The target is the alkaline shock protein from Peptoniphilus.

Target sequence: MTENYLIETKSDGEVRISEDVIATIAVVAAESVEGVVDMQSNLKYSVTEMLGVKNLNKGVKVSIGEKEAVIDVFITVEYGKNIVEICKEVQVKIKEAVESMTDLEVVEANIHVSGIAVPDKEKARA

Starting minibinder sequence: PPPPTGLPYIFYIGLENSPLTEEMMRDIAREFAEARDATIPFNPYSKKDRIAYKLYQEELEKLQ

A model of the two together, with the target as the first chain:
Amino acid sequence: MTENYLIETKSDGEVRISEDVIATIAVVAAESVEGVVDMQSNLKYSVTEMLGVKNLNKGVKVSIGEKEAVIDVFITVEYGKNIVEICKEVQVKIKEAVESMTDLEVVEANIHVSGIAVPDKEKARA
Amino acid sequence: PPPPTGLPYIFYIGLENSPLTEEMMRDIAREFAEARDATIPFNPYSKKDRIAYKLYQEELEKLQ
């Protein structure tokens, strides 16, 4: 059983947003960045759970406080793209998307590059 | 210049699970050396990260 921060009162206009919704927002934002590979792999979720990271939905871990969010995203980037610039852009996109769609302030957006994808053409060359 | 988000540029980039040649790791290490406004902690328990860190130090020396 996974415990989430879903303590909310619906009579007050959906004051609290579930971690799953925020994780989905973060995934969409991260995937919008050129060079970020698709994050919705069942194998990826399985490996992440073996590392003991609960609440890692679609490669994202979210911690929600009263008005604040801490987001950890685990991405794969394409080899040959500027990895550091991708990480910077992902950080911007996640903060912008979450803060525009919620009342939360993103106080940490931790970008983890857990894989670098090598295109088949480069593997054939090797 | 400071990050537009106000969040520091600290990125966790692990190489161990990727099919990288040593030459690819040097290309990545050069990129890291050139990105002076970011901090990229390496994982000392990863062989590929240790190799990349050595290459990163070599690339930093070239930028002097």

All structures and binding effects described here were computed, and none was measured.

## Variant 1: G14D and E22K

Mutating the binder with G14D and E22K gave a predicted gain. In the binder's first strand, D14 kept glycine's backbone hydrogen bonding with target V113, while helix position 22 had no lasting target contact before or after.

Nearby packing rearranged: binder F32 reached target I83 and binder I40 reached target V84, as binder Y9, F11 and I13 gave up some contact. These shifts do not clearly explain the gain or credit either mutation. The pair was carried forward as the new baseline.

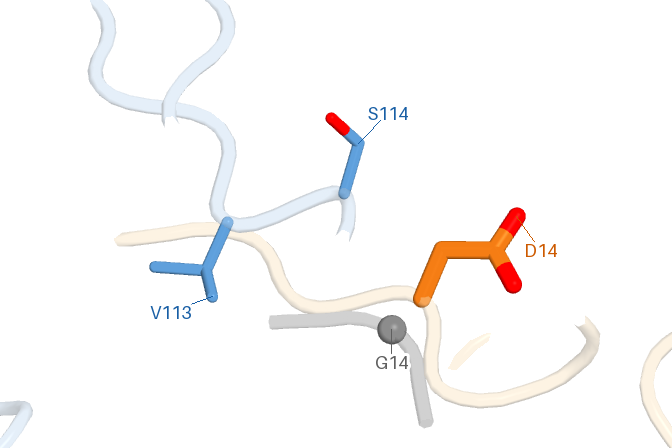
G14D beside target V113 and S114, with the old side chain in gray, the new one in orange and target residues in blue. Each close-up shows one of several predicted models, with close polar atoms joined by dashes; a bond that most other predictions lack is treated as absent in the text.

## Variant 2: P8E and E31I

P8E with E31I made a far poorer predicted binder. Binder E31 had hydrogen-bonded to the backbone of target I83 and V84, at the start of a helix, where exposed amides suit a carboxylate. Isoleucine kept some packing but cannot make those bonds, a plausible cost.

Binder position 8 retained its backbone hydrogen bond to target Q91, although nearby binder T5 lost its own bond to that residue. Neither mutation was kept.

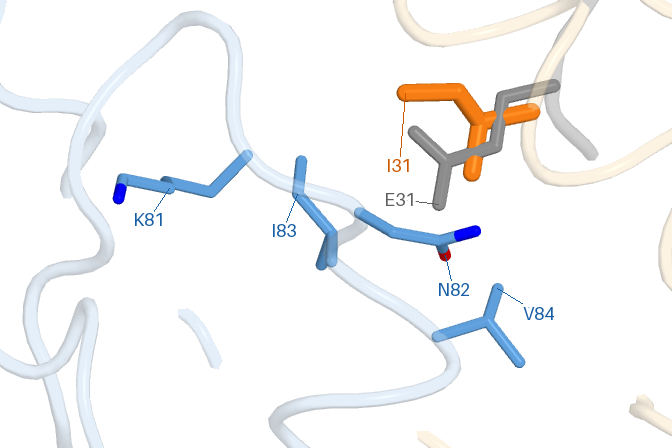
E31I with target K81, N82, I83 and V84.

## Variant 3: E31L and F32M

The helix mutations E31L and F32M brought a predicted loss. Binder L31 touched only target N82, with no hydrogen bonds to the target backbone. Binder F32 had rested against target I83 and V84, whereas methionine only grazed V84. A flexible chain may cover this hydrophobic patch less well than a broad ring, and new contacts elsewhere did not make up the difference.

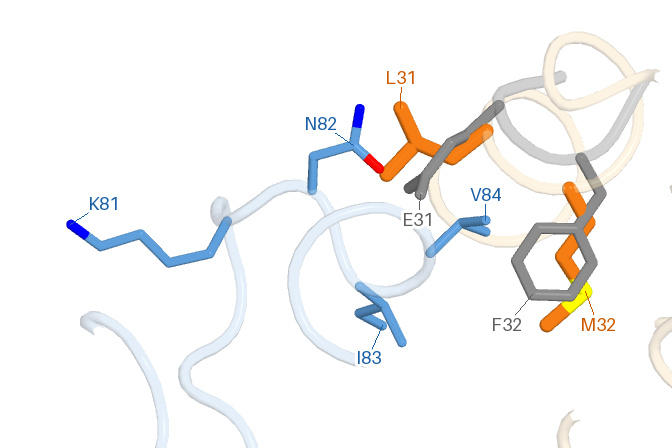
E31L and F32M near target K81, N82, I83 and V84.

## Variant 4: I13W and I40T

Combining I13W and I40T caused a large predicted loss. In the baseline, these binder strand residues lay against target V113 and V84, respectively. The variant could not be placed reliably on the target, so its contacts are unknown. Tryptophan may be too bulky beside the paired strands, and threonine offers less hydrophobic surface.

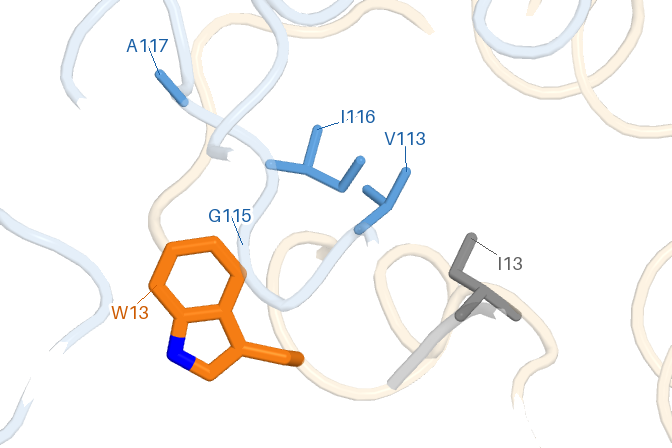
I13W overlaid on the baseline pose, with target V113, G115, I116 and A117.

## Variant 5: P8H and A38W

The loop mutations P8H and A38W produced a much poorer predicted binder. Binder W38 made fuller contact with target V84 than alanine had, and binder H8 kept the backbone bond to target Q91. However, the binder moved, and its T5 let go of target Q91, V92 and K95. Either the added bulk or the loss of proline's rigidity could be responsible.

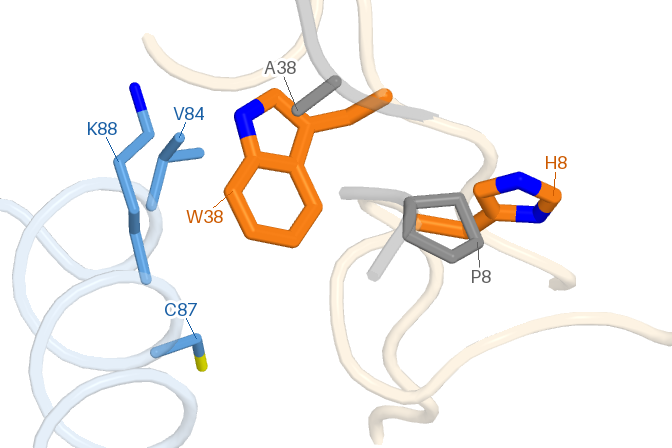
P8H and A38W with target V84, C87 and K88.

## Variant 6: P8Q and F11V

A large predicted loss followed P8Q and F11V. The ring of binder F11 had bridged the target's helix, at C87 and K88, and its strand, at I111. In a shifted pose, the smaller valine met only the target strand, from N110 to H112.

Binder Q8 and T5 also lacked the earlier hydrogen bonds to target Q91. The ring may help seat the binder, though its role cannot be separated here from the proline's.

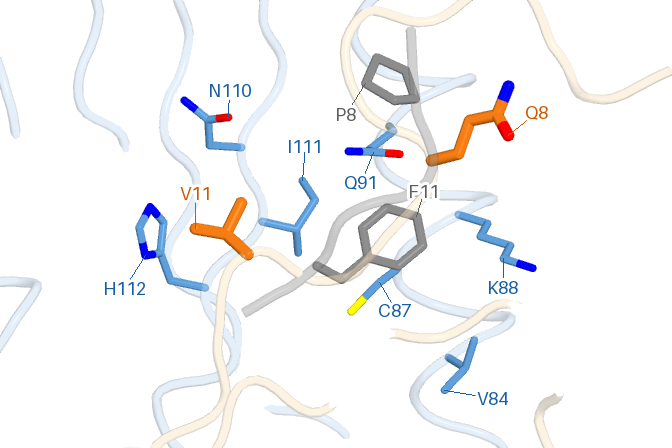
F11V and P8Q among target residues including C87, K88, Q91 and I111.

## Variant 7: S18P and F32N

With S18P and F32N, the design became a far poorer predicted binder. No dependable pose emerged, leaving only the old contacts as clues. Binder S18 had hydrogen-bonded to the backbone of target I116, and proline has neither a hydroxyl nor a backbone NH to offer. At binder position 32, polar asparagine probably suits target I83 and V84 poorly.

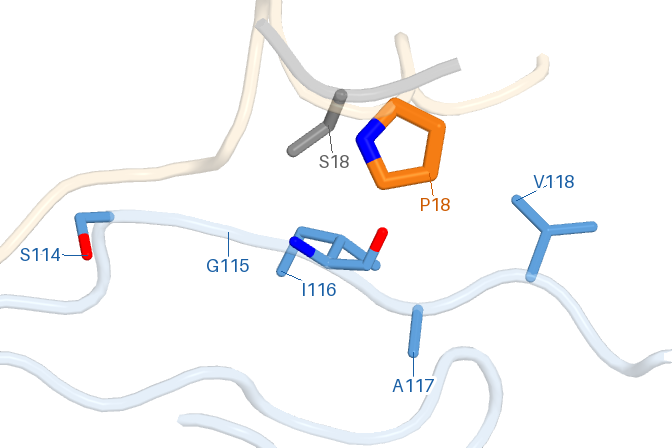
S18P superimposed on the baseline pose, beside target residues S114 to V118.

## Variant 8: D27N and P41I

D27N and P41I yielded a better predicted binder. In the binder's helix, N27 preserved the hydrogen bond to target Y79, so that bond did not require a charge. Position 41, in the binder's second strand, had no persistent target contact as either residue.

Binder Y9, F11 and L15 gained contact with target Q91, V84 and I116, respectively, while binder I40 left V84. Removing a strand proline may have let the fold settle differently, but neither mutation was tested alone. Both joined the baseline.

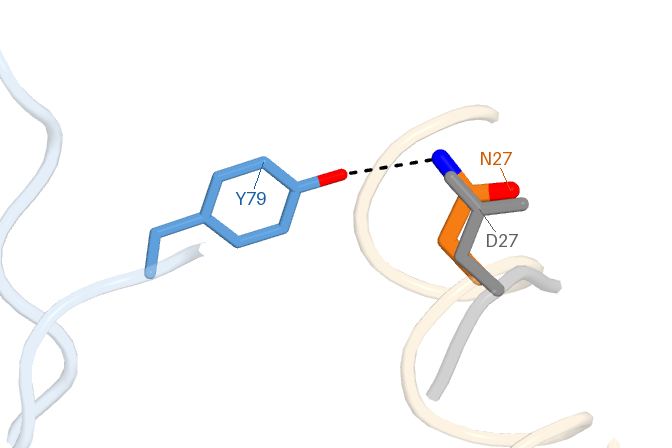
D27N next to target Y79.

## Variant 9: D14H and D37K

D14H plus D37K led to a large predicted loss. Binder H14 kept the backbone pairing with target V113 and added contact with S114. Binder loop residue D37, however, had formed a salt bridge with target K88, and lysine made no stable contact in its place. Putting a positive charge near another is the likelier culprit, though histidine may have contributed.

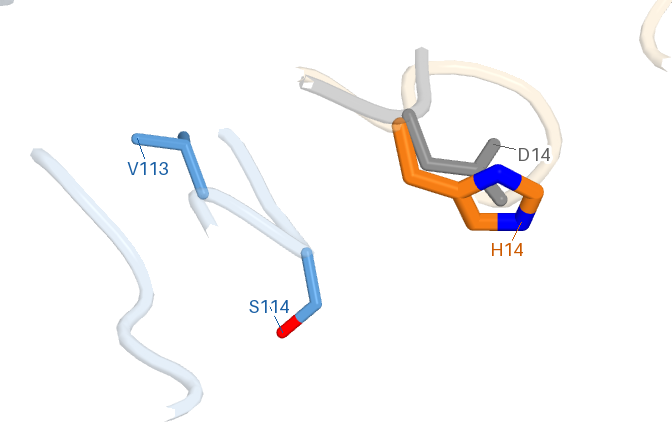
D14H alongside target V113 and S114.

## Variant 10: L15G and E31L

The variant carrying L15G and E31L was a much poorer predicted binder. Glycine removed the binder loop side chain that had leaned on target I116. Binder E31, which in this baseline simply lay against target N82, became a leucine that only skimmed the area. The pose moved and binder T5 lost its hold on target Q91 and V92, suggesting effects well beyond the mutated sites.

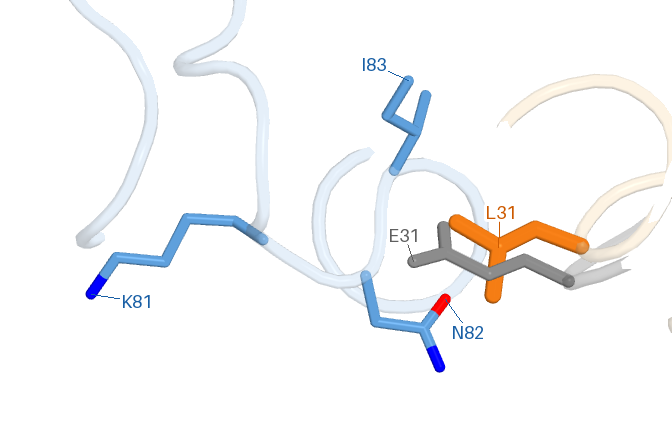
E31L near target K81, N82 and I83.

## Variant 11: I28G and E31D

I28G and E31D left predicted binding about unchanged. Binder D31 maintained contact with target N82, while glycine erased the packing of binder I28 against target Y79 and I83. The contacts do not explain why that was tolerated. The packing may be dispensable, or aspartate may have offset its loss. The baseline stayed as it was.

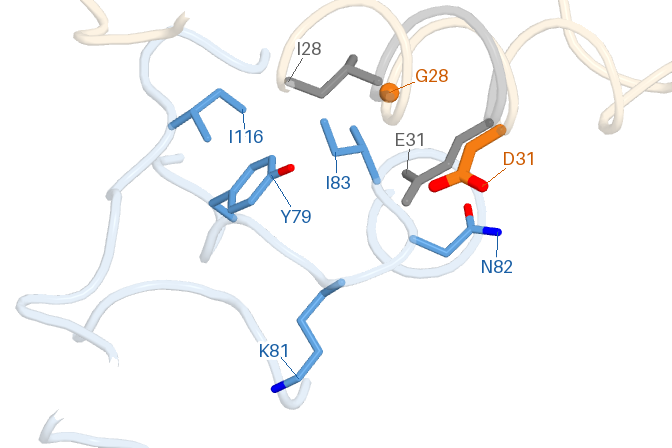
E31D and I28G with target Y79, K81, N82, I83 and I116.

## Variant 12: T5S and I13W

Pairing T5S with I13W resulted in a large predicted loss. Binder S5 still hydrogen-bonded to target Q91 but, lacking threonine's methyl group, packed only against V92. Binder W13 hardly reached target V113, where isoleucine had fitted. As in variant 4, the result suggests that a compact, branched side chain suits this strand position better than a large ring.

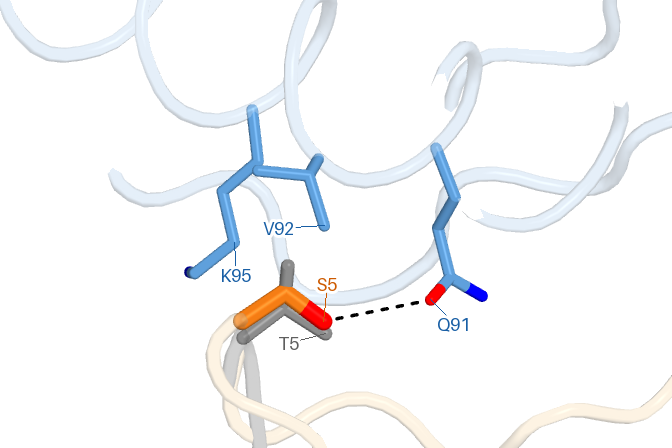
T5S beside target Q91, V92 and K95.

## Variant 13: Y9L and F32H

Y9L and F32H made for a far poorer predicted binder. In the binder's opening loop, L9 held on to target K88 but not Q91, and binder T5 also parted from Q91. Binder H32 no longer engaged target I83 and V84. Histidine is aromatic but polar, so this patch seems to need hydrophobicity as well as a ring's shape.

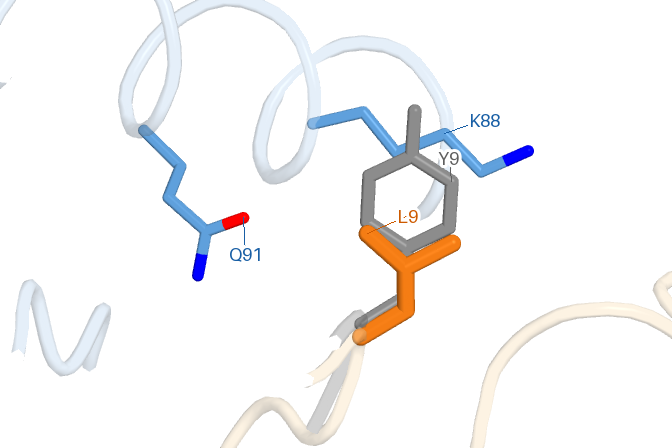
Y9L with target K88 and Q91.

## Variant 14: I13T and I28R

Introducing I13T and I28R gave a large predicted loss. The binder isoleucines had touched target V113 (from position 13) and Y79 and I83 (from position 28), and the variant had no trustworthy pose. Since glycine at 28 was tolerated in variant 11, lost packing there is an unlikely explanation on its own. A bulky charge near hydrophobic residues, a more polar position 13, or both would fit better.

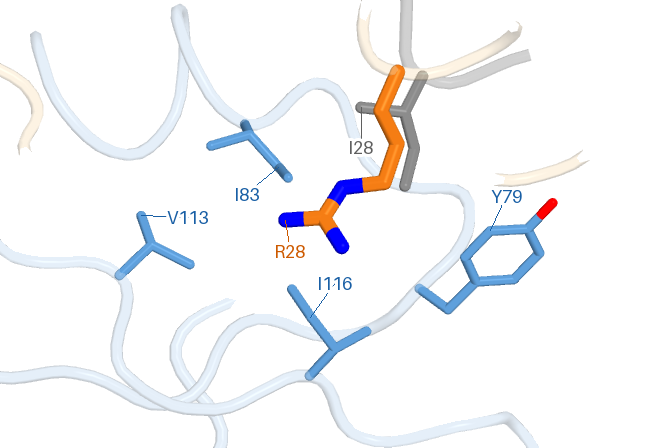
I28R among target Y79, I83, V113 and I116.

## Variant 15: Y9F and F11L

Y9F together with F11L came out as a predicted loss. Without its hydroxyl, binder residue 9 stayed on target K88 but traded Q91 for C87. Binder L11 kept target C87 and I111 while losing V84 and K88. Leucine appears to fill only part of the space that phenylalanine covers, although either mutation could account for the outcome.

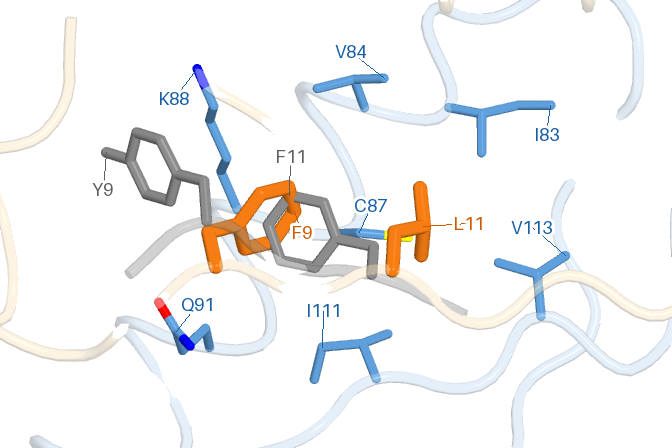
F11L and Y9F with target residues including V84, C87, K88, Q91 and I111.

## Variant 16: L7F and D14N

L7F and D14N were roughly neutral for predicted binding. Binder F7 kept leucine's contacts with target Q91, K95 and V107 to A109, and added V106. Binder N14 preserved the backbone pairing with target V113, suggesting that a negative charge is not essential there. Neither mutation was adopted.

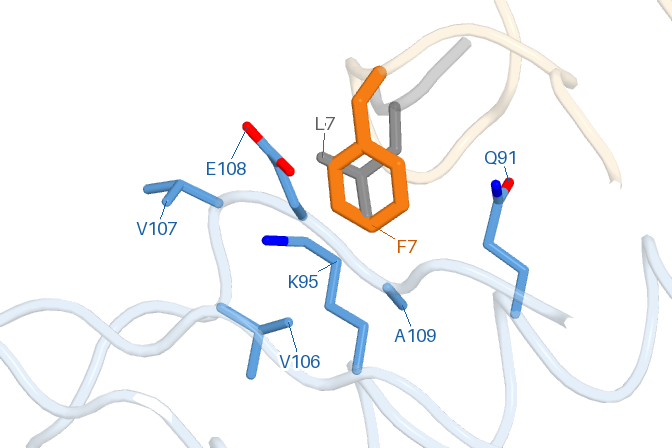
L7F with target Q91, K95 and V106 to A109.

## The final design

The best design was variant 8, carrying G14D, E22K, D27N and P41I. It was a far better predicted binder than the start, with a confidently modelled interface.

Final sequence: PPPPTGLPYIFYIDLENSPLTKEMMRNIAREFAEARDATIIFNPYSKKDRIAYKLYQEELEKLQ

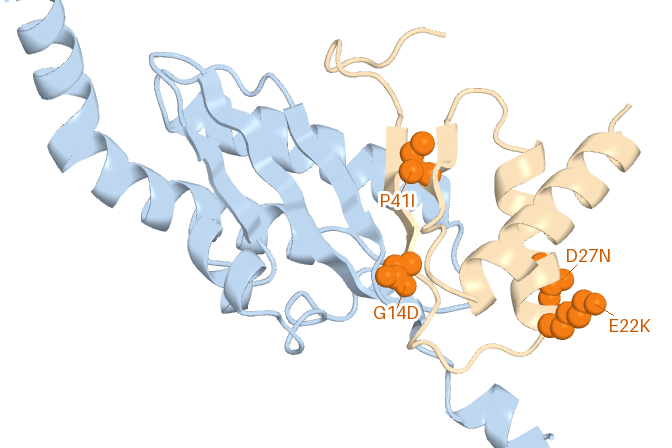
The final complex, with the target in pale blue, the binder in pale orange and side chains that differ from the start as orange spheres.

## What this target wants

Because mutations came in pairs, lessons about single positions are inferences. The predictions favor a binder strand that pairs with target I111 and V113 through the backbone of positions 12 and 14. Around it, they favor hydrophobic binder side chains: F11 between the target's helix and strand, a compact I13 against target V113, and F32 over target I83 and V84.

At the edges, the favored binder keeps T5, P8 and Y9 by target Q91, and L15 and S18 by target I116. It also offers a hydrogen-bonding residue at 27 for target Y79, an acidic one at 31 near target N82, and D37 for target K88. Binder position 7 appears to accept leucine or phenylalanine.

The predictions argue against replacing binder P8, shrinking F11, or putting tryptophan or threonine at 13. They also disfavor arginine at 28, aliphatic residues at 31, polar ones at 32 and a positive charge at 37.